# Reading the interface of a minibinder against phosphoribosylglycinamide formyltransferase

The starting design is a 69-residue minibinder that lays one of its strands alongside a strand of phosphoribosylglycinamide formyltransferase, a purine biosynthesis enzyme, here from Pseudomonadota. All structures and outcomes below are computed, and none comes from a binding measurement.

Target sequence: MKRVAILISGRGSNMAAILDAVRAGEIAANVIGVISNRPAAPGLALASERGVPTVAIDHMAFADRAAFERELSGAIDAFSPDLIVLAGFMRVLGADFVARYRGRMLNIHPSLLPAYPGLDTHAQALADGVKVHGCTVHFVTQDVDHGPIVAQAAVAVHDGDDEAALAARVLRAEHRILVAAVRWFCDDRLVIDGNRVRVKHELTGADTLLVPALQ

Starting binder sequence: DDIVFERGAYRLRLNPKTRTLAYAGVDPNAPDNPRDDRSFVVRDPATGTRFRLGFRKGRPLFARELPPQ

Structure prediction before any mutation:
Amino acid sequence: MKRVAILISGRGSNMAAILDAVRAGEIAANVIGVISNRPAAPGLALASERGVPTVAIDHMAFADRAAFERELSGAIDAFSPDLIVLAGFMRVLGADFVARYRGRMLNIHPSLLPAYPGLDTHAQALADGVKVHGCTVHFVTQDVDHGPIVAQAAVAVHDGDDEAALAARVLRAEHRILVAAVRWFCDDRLVIDGNRVRVKHELTGADTLLVPALQ
Amino acid sequence: DDIVFERGAYRLRLNPKTRTLAYAGVDPNAPDNPRDDRSFVVRDPATGTRFRLGFRKGRPLFARELPPQ
């Protein structure tokens, strides 16, 4: 089975979705550790309740990013993971760190990349009046939020949505595509081909999403 | 309350509720230590609960609560 380490900074709902899918037998993996840059991250308690070892490396205790990332690499490598999942990990990672885990580090981002890289994606989507928003799972490369895309979920933006309603709808979709992407990685179904990712034996989905629905 | 202890160059803390092992600091002046993966036991002075700590490549991996003596 593939060994999976998950990195979090906060509540860890995406991490919890992965842990629950592994326990349900939907992902053939061992989640061998959860690591946070914040000792107070609520997701550490969630992981512990599910029997997963937890480690925290307080980025505030380090003078610079390189020192923090050296210790973070050490902690990750002590778990010997096949896959690293960034599940709400809120730190930009340096080139050397990213290169160390090339091809085996996934991130979930709350927009339909390349739209809205960076922060505050739901507020930006609402301000721009888009009809379709969503989330993206991608491999992490040196270009923040620009690595090869594994999966995207399109989410309707409803009239009257506030930021919280839209974020919750997107988050439910995040859980679904992140679990699928981790499953595909652990089943050796992902093929990275330049800037594209193919999924072996992929099922055909719907071709069109219309928002609002047409007559 | 967290259990604070030192191991080689690392100052570590254990949250006895979540069993999270956190790095409290790295002493840059500590002597080089060989990688030491031996487990050991710490005790929460507030409750008497004992925990076995596991390491790999000199880095903390887990804390496991031990049954009462």
């Amino acid at each position: 089975m593939k060994r999976v380490a998950i990195l979090i900074s906060g509540r860890g709902s995406n991490m919890a979705a992965i842990l629950d899918a592994v326990r349900a037998g939907e992902i053939a993996a061992n989640v061998i550790g959860v690591i946070s840059n914040r000792p107070a991250a609520p997701g550490l308690a969630l992981a512990s309740e599910r029997g997963v070892p937890t480690v925290a490396i307080d980025h505030m205790a380090f003078a610079d990013r390189a020192a923090f990332e050296r210790e973070l690499s050490g902690a990750i490598d002590a778990f010997s993971p096949d896959l690293i999942v960034l599940a709400g990990f809120m730190r930009v990672l340096g080139a050397d760190f990213v290169a160390r885990y090339r091809g085996r580090m996934l991130n979930i981002h709350p927009s339909l990349l390349p739209a809205y890289p960076g922060l505050d994606t739901h507020a930006q989507a609402l301000a721009d009046g888009v009809k379709v928003h969503g989330c993206t799972v991608h491999f992490v490369t040196q270009d923040v939020d620009h690595g090869p895309i594994v999966a995207q979920a399109a989410v309707a933006v409803h009239d009257g949505d506030d930021e919280a309603a839209l974020a919750a709808r997107v988050l439910r979709a995040e859980h679904r595509i992140l679990v699928a992407a981790v499953r595909w990685f652990c089943d050796d179904r992902l093929v990275i081909d330049g800037n594209r990712v193919r999924v072996k034996h992929e099922l055909t989905g719907a071709d069109t999403l219309l928002v609002p629905a047409l007559q | 309350d967290d259990i604070v202890f030192e191991r080689g160059a690392y100052r570590l803390r254990l949250n006895p509720k979540t069993r999270t092992l956190a790095y409290a600091g790295v002493d840059p002046n500590a002597p080089d230590n060989p990688r030491d993966d031996r487990s050991f036991v710490v005790r929460d002075p507030a409750t008497g609960t004992r925990f076995r700590l596991g390491f790999r490549k000199g880095r903390p991996l887990f804390a496991r609560e031990l049954p009462p003596q």

In the binder's third strand, Leu21 forms backbone hydrogen bonds with target Thr54 and Ala56, while Tyr23 pairs with Ala56 and rests against Val55 and Ile57. Just before this strand, binder Thr18 meets the target helix carrying Ala45 and Ser48. Another target helix, running through Glu71, Gly74, Ala78 and Phe79, receives binder Tyr10, Arg56, Arg59 and Leu61. Each design is made from, and compared with, the best so far, which we call the current lead.

## Design 1: L61N

Leu61, in the binder's sixth strand, lies against target Ala78 and Phe79. With asparagine there, predicted affinity rises, and this design becomes the current lead.

Asn61 keeps only the Phe79 contact. Binder Arg56 loses a hydrogen bond to the target's Ala78 backbone, but it also no longer sits close to target Arg3. Relief of that repulsion between positive charges may contribute, since the contacts of Asn61 alone do not explain the gain.

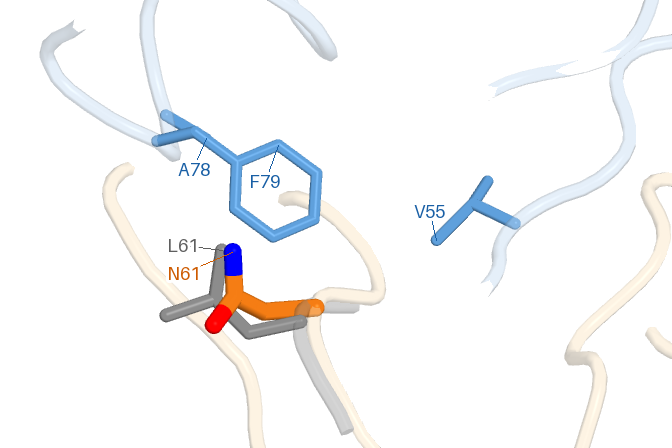
L61N beside target Val55, Ala78 and Phe79, with the old side chain in gray, the new one in orange and target residues in blue. Each close-up shows one of several predicted models, with close polar atoms joined by dashes; the text counts only contacts that most of the models share.

## Design 2: T20V/G25P

Both replacements lie in the binder's third strand. Thr20 hydrogen-bonds to target Thr54 and touches Val55 and Ala56, while Gly25 only grazes target Ala61. Predicted affinity rises, and the pair is carried forward.

Val20 now meets target Leu44, a good nonpolar match, and Pro25 settles against target Phe62 and Glu71. Binder Pro28 also reaches Phe62, although the backbone bond from binder Leu21 to target Thr54 is lost. Added nonpolar contact plausibly outweighs that loss, but we cannot divide the credit between the replacements.

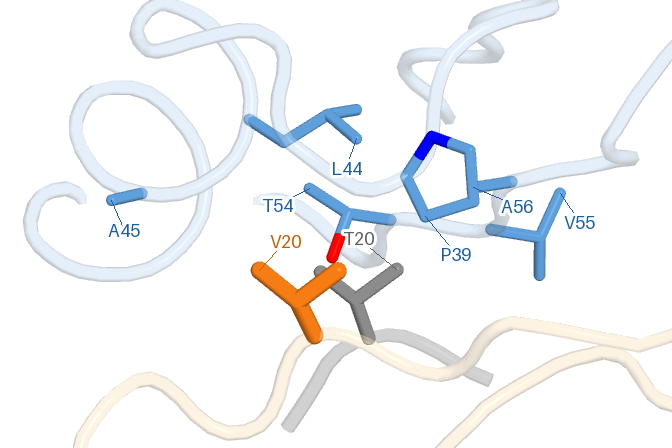
T20V among target Pro39, Leu44, Ala45, Thr54, Val55 and Ala56.

## Design 3: L21F/A22S

Binder Leu21 pairs with target Ala56 through its backbone, and its neighbour Ala22 tucks against target Pro39 and Ala56. Predicted affinity falls sharply, so the current lead stands.

Phe21 and Ser22 preserve those contacts. Target Glu71 gains a hydrogen bond from binder Tyr23 and loses touch with Pro25, which hardly accounts for so large a drop. A bulky ring could disturb the strand, or a hydroxyl could be unwelcome in a nonpolar spot.

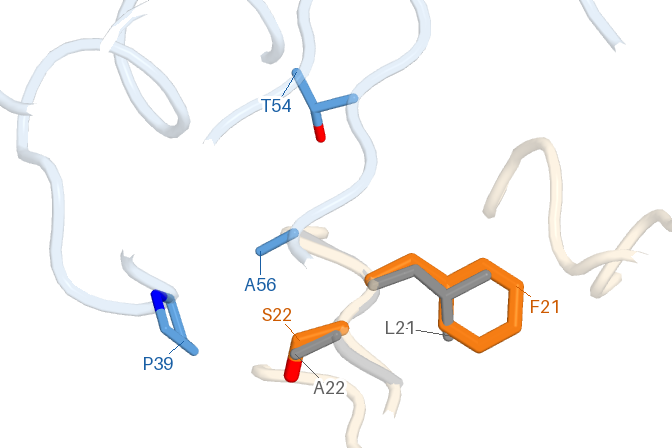
L21F/A22S with target Pro39, Thr54 and Ala56.

## Design 4: P25M

The ring of binder Pro25 contacts target Phe62 and Glu71. Exchanging it for methionine makes predicted affinity fall, and proline stays.

Met25 still reaches Glu71, but neither it nor binder Pro28 lies against Phe62. Proline restricts the backbone, and it may hold this stretch toward the aromatic ring in a way that a flexible side chain cannot.

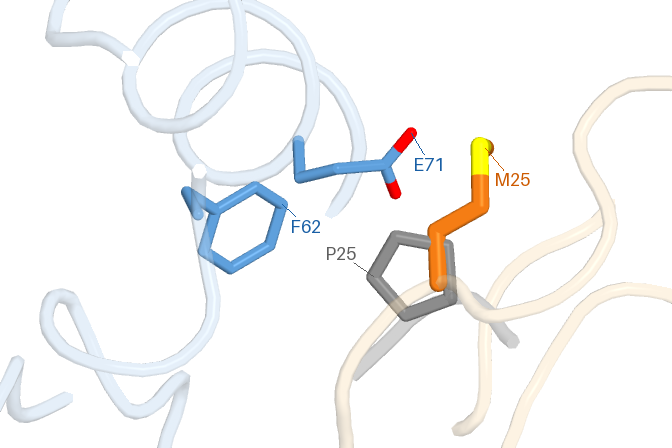
P25M next to target Phe62 and Glu71.

## Design 5: D32V

Asp32 sits in a binder loop and has no lasting contact with the target. Predicted affinity rises with valine, giving a new current lead.

Val32 merely brushes target Glu71, so direct packing explains little. One reasonable inference is that it helps to remove a negative charge from the neighbourhood of that glutamate.

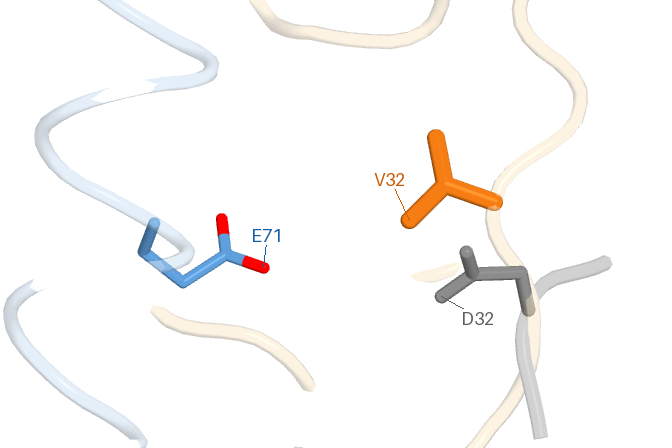
D32V and target Glu71.

## Design 6: R56M/K57M

In the current lead, binder Arg56 and the adjoining loop residue Lys57 both lean on target Ala78. Lys57 also hydrogen-bonds to target Ser80 and the backbone of Asp77. With methionine at both positions, predicted affinity falls, and neither is kept.

The methionines retain contact with Ala78, but the hydrogen bonds disappear. Farther away, binder Ala22 parts from target Ala56, and binder Pro25 from target Glu71. Losing the polar contacts at the end of the target helix is a likely cost.

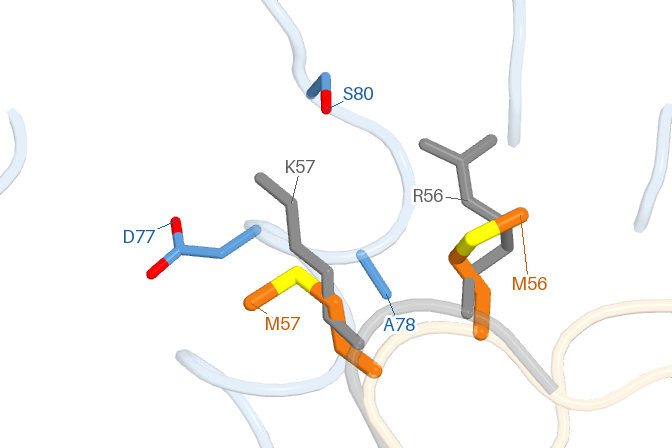
R56M/K57M alongside target Asp77, Ala78 and Ser80.

## Design 7: K57Y

Here only binder Lys57 changes, the residue that engages target Asp77, Ala78 and Ser80. Predicted affinity falls, leaving the current lead in place.

Tyr57 touches Ala78 but makes none of lysine's hydrogen bonds, and other contacts are unchanged. Together with the methionine variant, this suggests that packing is not enough here. A flexible, positive donor suits the C-terminal end of a helix, where backbone carbonyls are exposed.

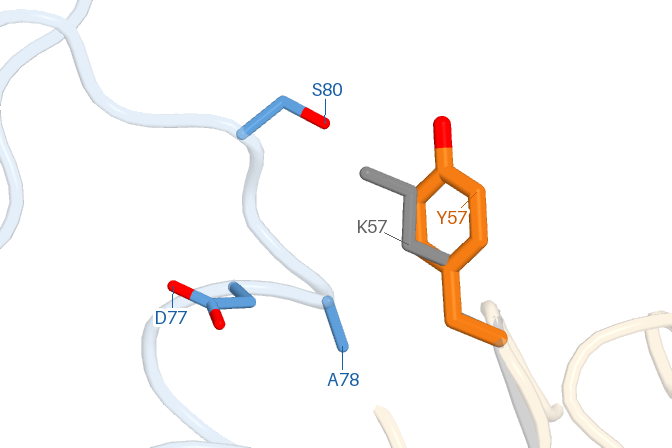
K57Y with target Asp77, Ala78 and Ser80.

## Design 8: R35A/N61P

Binder Arg35 is a loop residue without a steady partner on the target, whereas Asn61 touches target Phe79. Predicted affinity falls steeply, and the pair is dropped.

The binder can no longer be placed reliably, so there are no new contacts to read. Proline lacks a backbone amide hydrogen and could disrupt the sixth strand, although a structural role for Arg35 cannot be excluded.

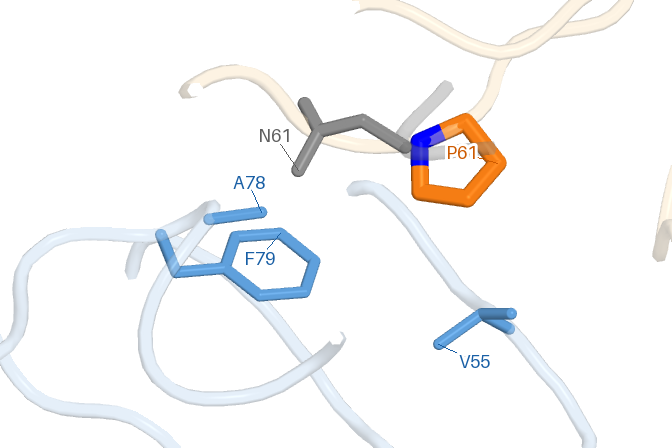
N61P near target Val55, Ala78 and Phe79.

## Design 9: V20W/A24F

Aromatic residues replace binder Val20, which contacts target Leu44, and Ala24, which just skims target Ala61. The result is a large fall in predicted affinity, and the current lead is retained.

No dependable binding arrangement emerges. The paired strand probably runs too close to the target to accommodate so much bulk, though either ring could be responsible.

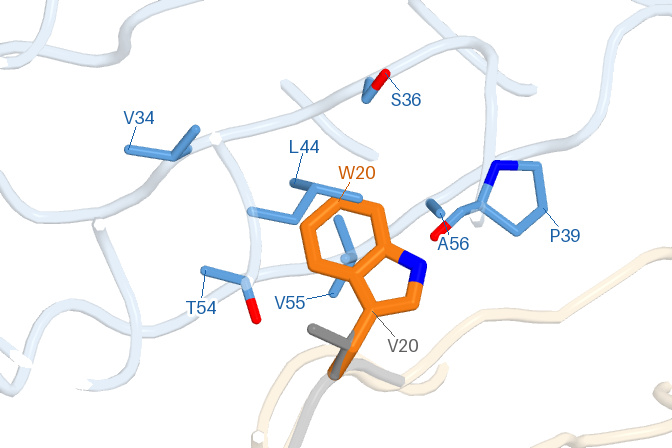
V20W laid onto the earlier design's pose, among target residues including Pro39, Leu44, Thr54 and Ala56.

## Design 10: P28V

In the current lead, the binder's loop residue Pro28 has only glancing contact with target Ala67 and Arg70. Valine leaves predicted affinity essentially unchanged and is not adopted.

Val28 lies against target Phe62, while binder Arg56 loses its contact with target Ala78. These changes may offset each other, or both may matter little.

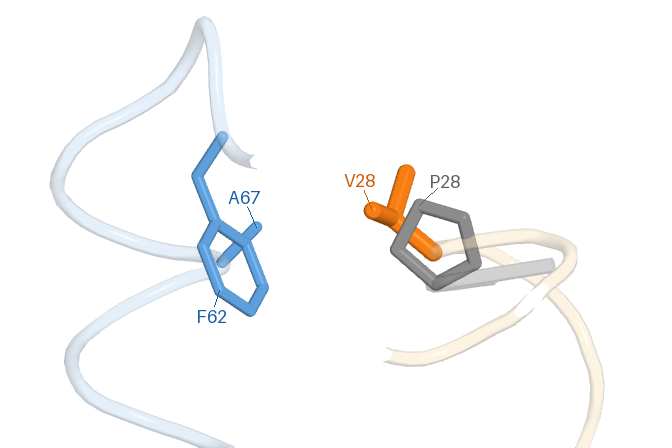
P28V with target Phe62 and Ala67.

## Design 11: L21N/P25M

This design alters binder Leu21, the backbone partner of target Ala56, together with Pro25, which rests on target Phe62 and Glu71. Predicted affinity falls far below that of the current lead, and both replacements are set aside.

The modelled placement is too uncertain to interpret. P25M is already unfavorable alone, and the larger drop here suggests a further cost from putting a small polar residue at position 21.

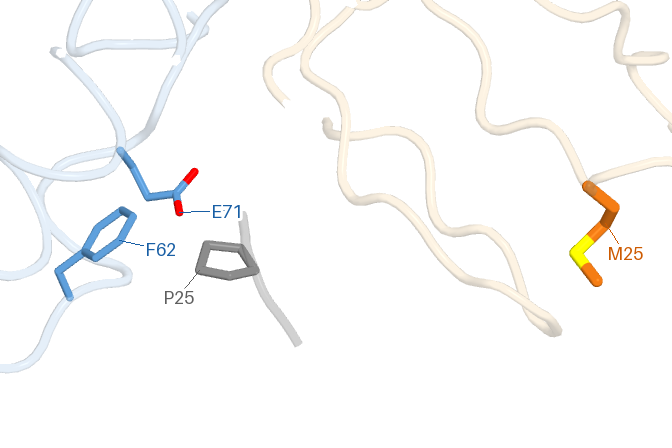
P25M superimposed on the earlier design's pose, with target Phe62 and Glu71.

## Design 12: R19K

Arg19, at the start of the binder's third strand, hydrogen-bonds to the backbone of target Ser48. Predicted affinity holds about level with lysine, and the current lead keeps its arginine.

Lys19 loses the bond and makes only faint contact with target Ser48 and Thr54. That bond therefore seems to contribute little, at least when the positive charge is preserved.

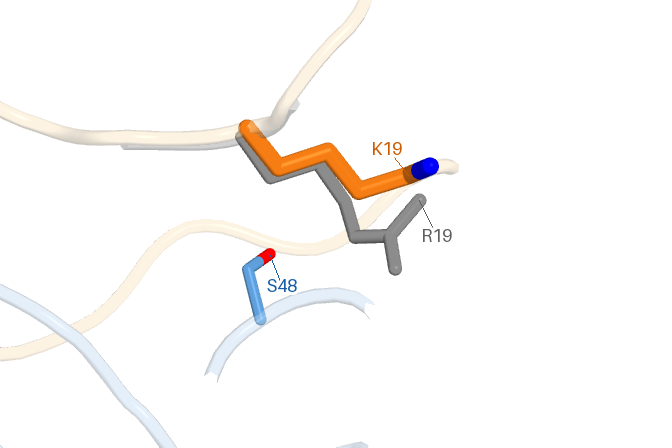
R19K beside target Ser48.

## Design 13: R19H/P25R

Binder Arg19, bonded to target Ser48, now becomes histidine, while Pro25, against target Phe62 and Glu71, becomes arginine. Predicted affinity falls, so neither goes forward.

His19 only grazes Ser48 and Thr54. Arg25 forms a salt bridge with Glu71 but gives up Phe62, and binder Arg56 comes away from target Ala78. The loss of Phe62 echoes P25M and may outweigh the new charge pair, although histidine could share the blame.

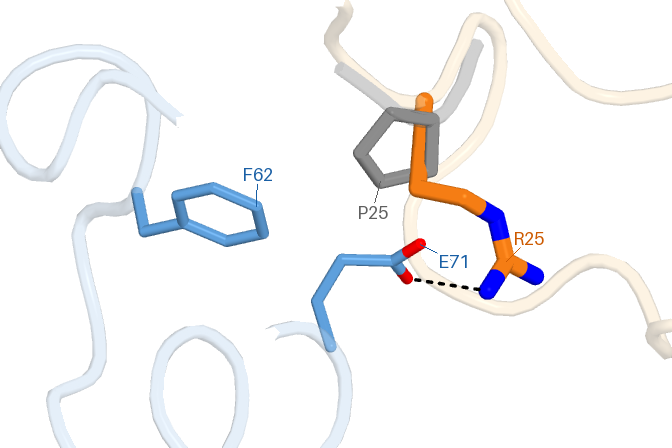
P25R with target Phe62 and Glu71.

## Design 14: R56P/R59V

Binder Arg56, in the fifth strand, touches target Ala78. Arg59, in the sixth, lies over target Gly74 and forms a salt bridge with Glu71. Replacing both makes predicted affinity fall heavily, and the arginines stay.

Val59 contacts Gly74 and Ala78 but cannot pair with the glutamate. Pro56 scarcely reaches Ala78, and binder Lys57 loses its hold on Ala78 and Ser80. The missing salt bridge and a strand distorted by proline are both plausible causes.

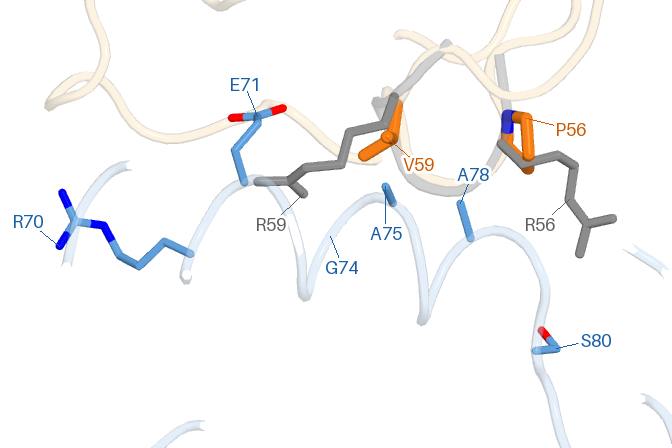
R56P/R59V along target residues including Glu71, Gly74, Ala78 and Ser80.

## Design 15: Y10T/L21Y

Tyr10, in the binder's second strand, lies against target Glu71 and hydrogen-bonds to it, while binder Leu21 pairs with target Ala56. Predicted affinity falls a long way, and the current lead is unchanged.

Thr10 has no stable contact with the target. Tyr21 keeps the backbone bond, binder Tyr23 gains a hydrogen bond to Glu71, and binder Arg19 loses its bond to target Ser48. Shortening residue 10 may be costly, but its effect cannot be separated from that of replacing Leu21.

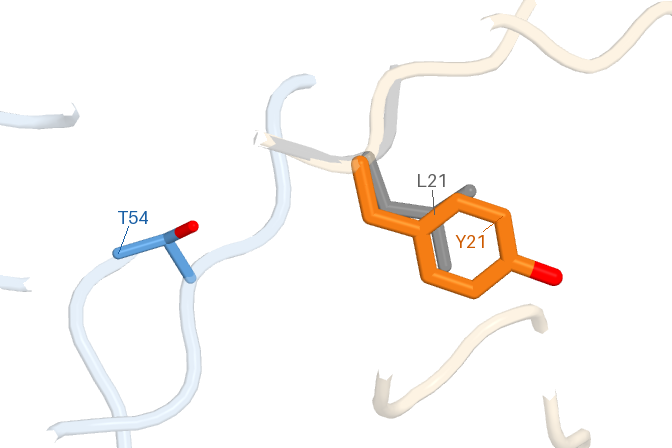
L21Y near target Thr54.

## Design 16: L21R

Binder Leu21, whose link to the target is its backbone bond with Ala56, is replaced on its own. Predicted affinity falls sharply, and leucine is retained.

Arg21 preserves that bond, but its neighbours rearrange. Binder Arg19 and Ala22 lose target Ser48 and Ala56, respectively, while binder Val20 gains target Ala45 and Tyr23 bonds to Glu71. Aromatic, polar and charged replacements here all accompany large falls, though only arginine is tested alone. Leucine's size and nonpolar character may help seat the strand, a role its direct contacts do not reveal.

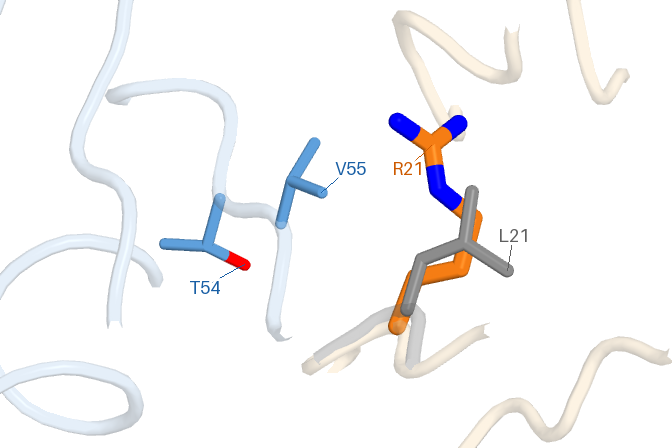
L21R with target Thr54 and Val55.

## The best design and what the target favors

Design 5 is the best overall. It carries T20V/G25P/D32V/L61N, with a confidently modelled interface and a predicted affinity far above that of the start.

Final binder sequence: DDIVFERGAYRLRLNPKTRVLAYAPVDPNAPVNPRDDRSFVVRDPATGTRFRLGFRKGRPNFARELPPQ

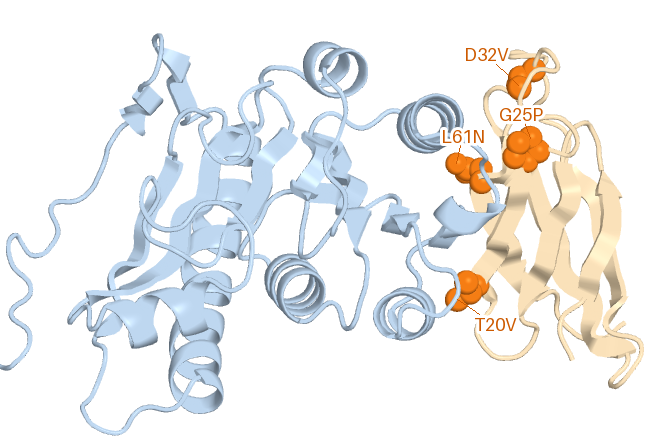
The whole final complex, with the target in pale blue, the binder in pale orange and side chains that differ from the start as orange spheres.

The predictions favor a binder strand that pairs with target Ala56 through the backbones of Leu21 and Tyr23, with the tyrosine against target Val55 and Ile57. Around them, they favor compact nonpolar side chains: Val20 against target Leu44, Ala22 against Pro39 and Ala56, and Pro25 against Phe62 and Glu71.

Along the target helix bearing Glu71, the preferred chemistry is more polar. Binder Tyr10 and Arg59 offer that glutamate a hydrogen bond and a positive charge, and Lys57 bonds to target Asp77 and Ser80. Asparagine is preferred to leucine at binder position 61, and valine to aspartate at 32, while positions 19 and 28 tolerate lysine and valine, respectively.

The predictions argue against replacing binder Leu21, Pro25 or Lys57. Less certainly, because the evidence comes from paired replacements, they also disfavor added aromatic bulk in the third strand and proline at positions 56 or 61. Even designs that gain a hydrogen bond or salt bridge to target Glu71 lose predicted affinity when the residues that appear to seat the strand are changed.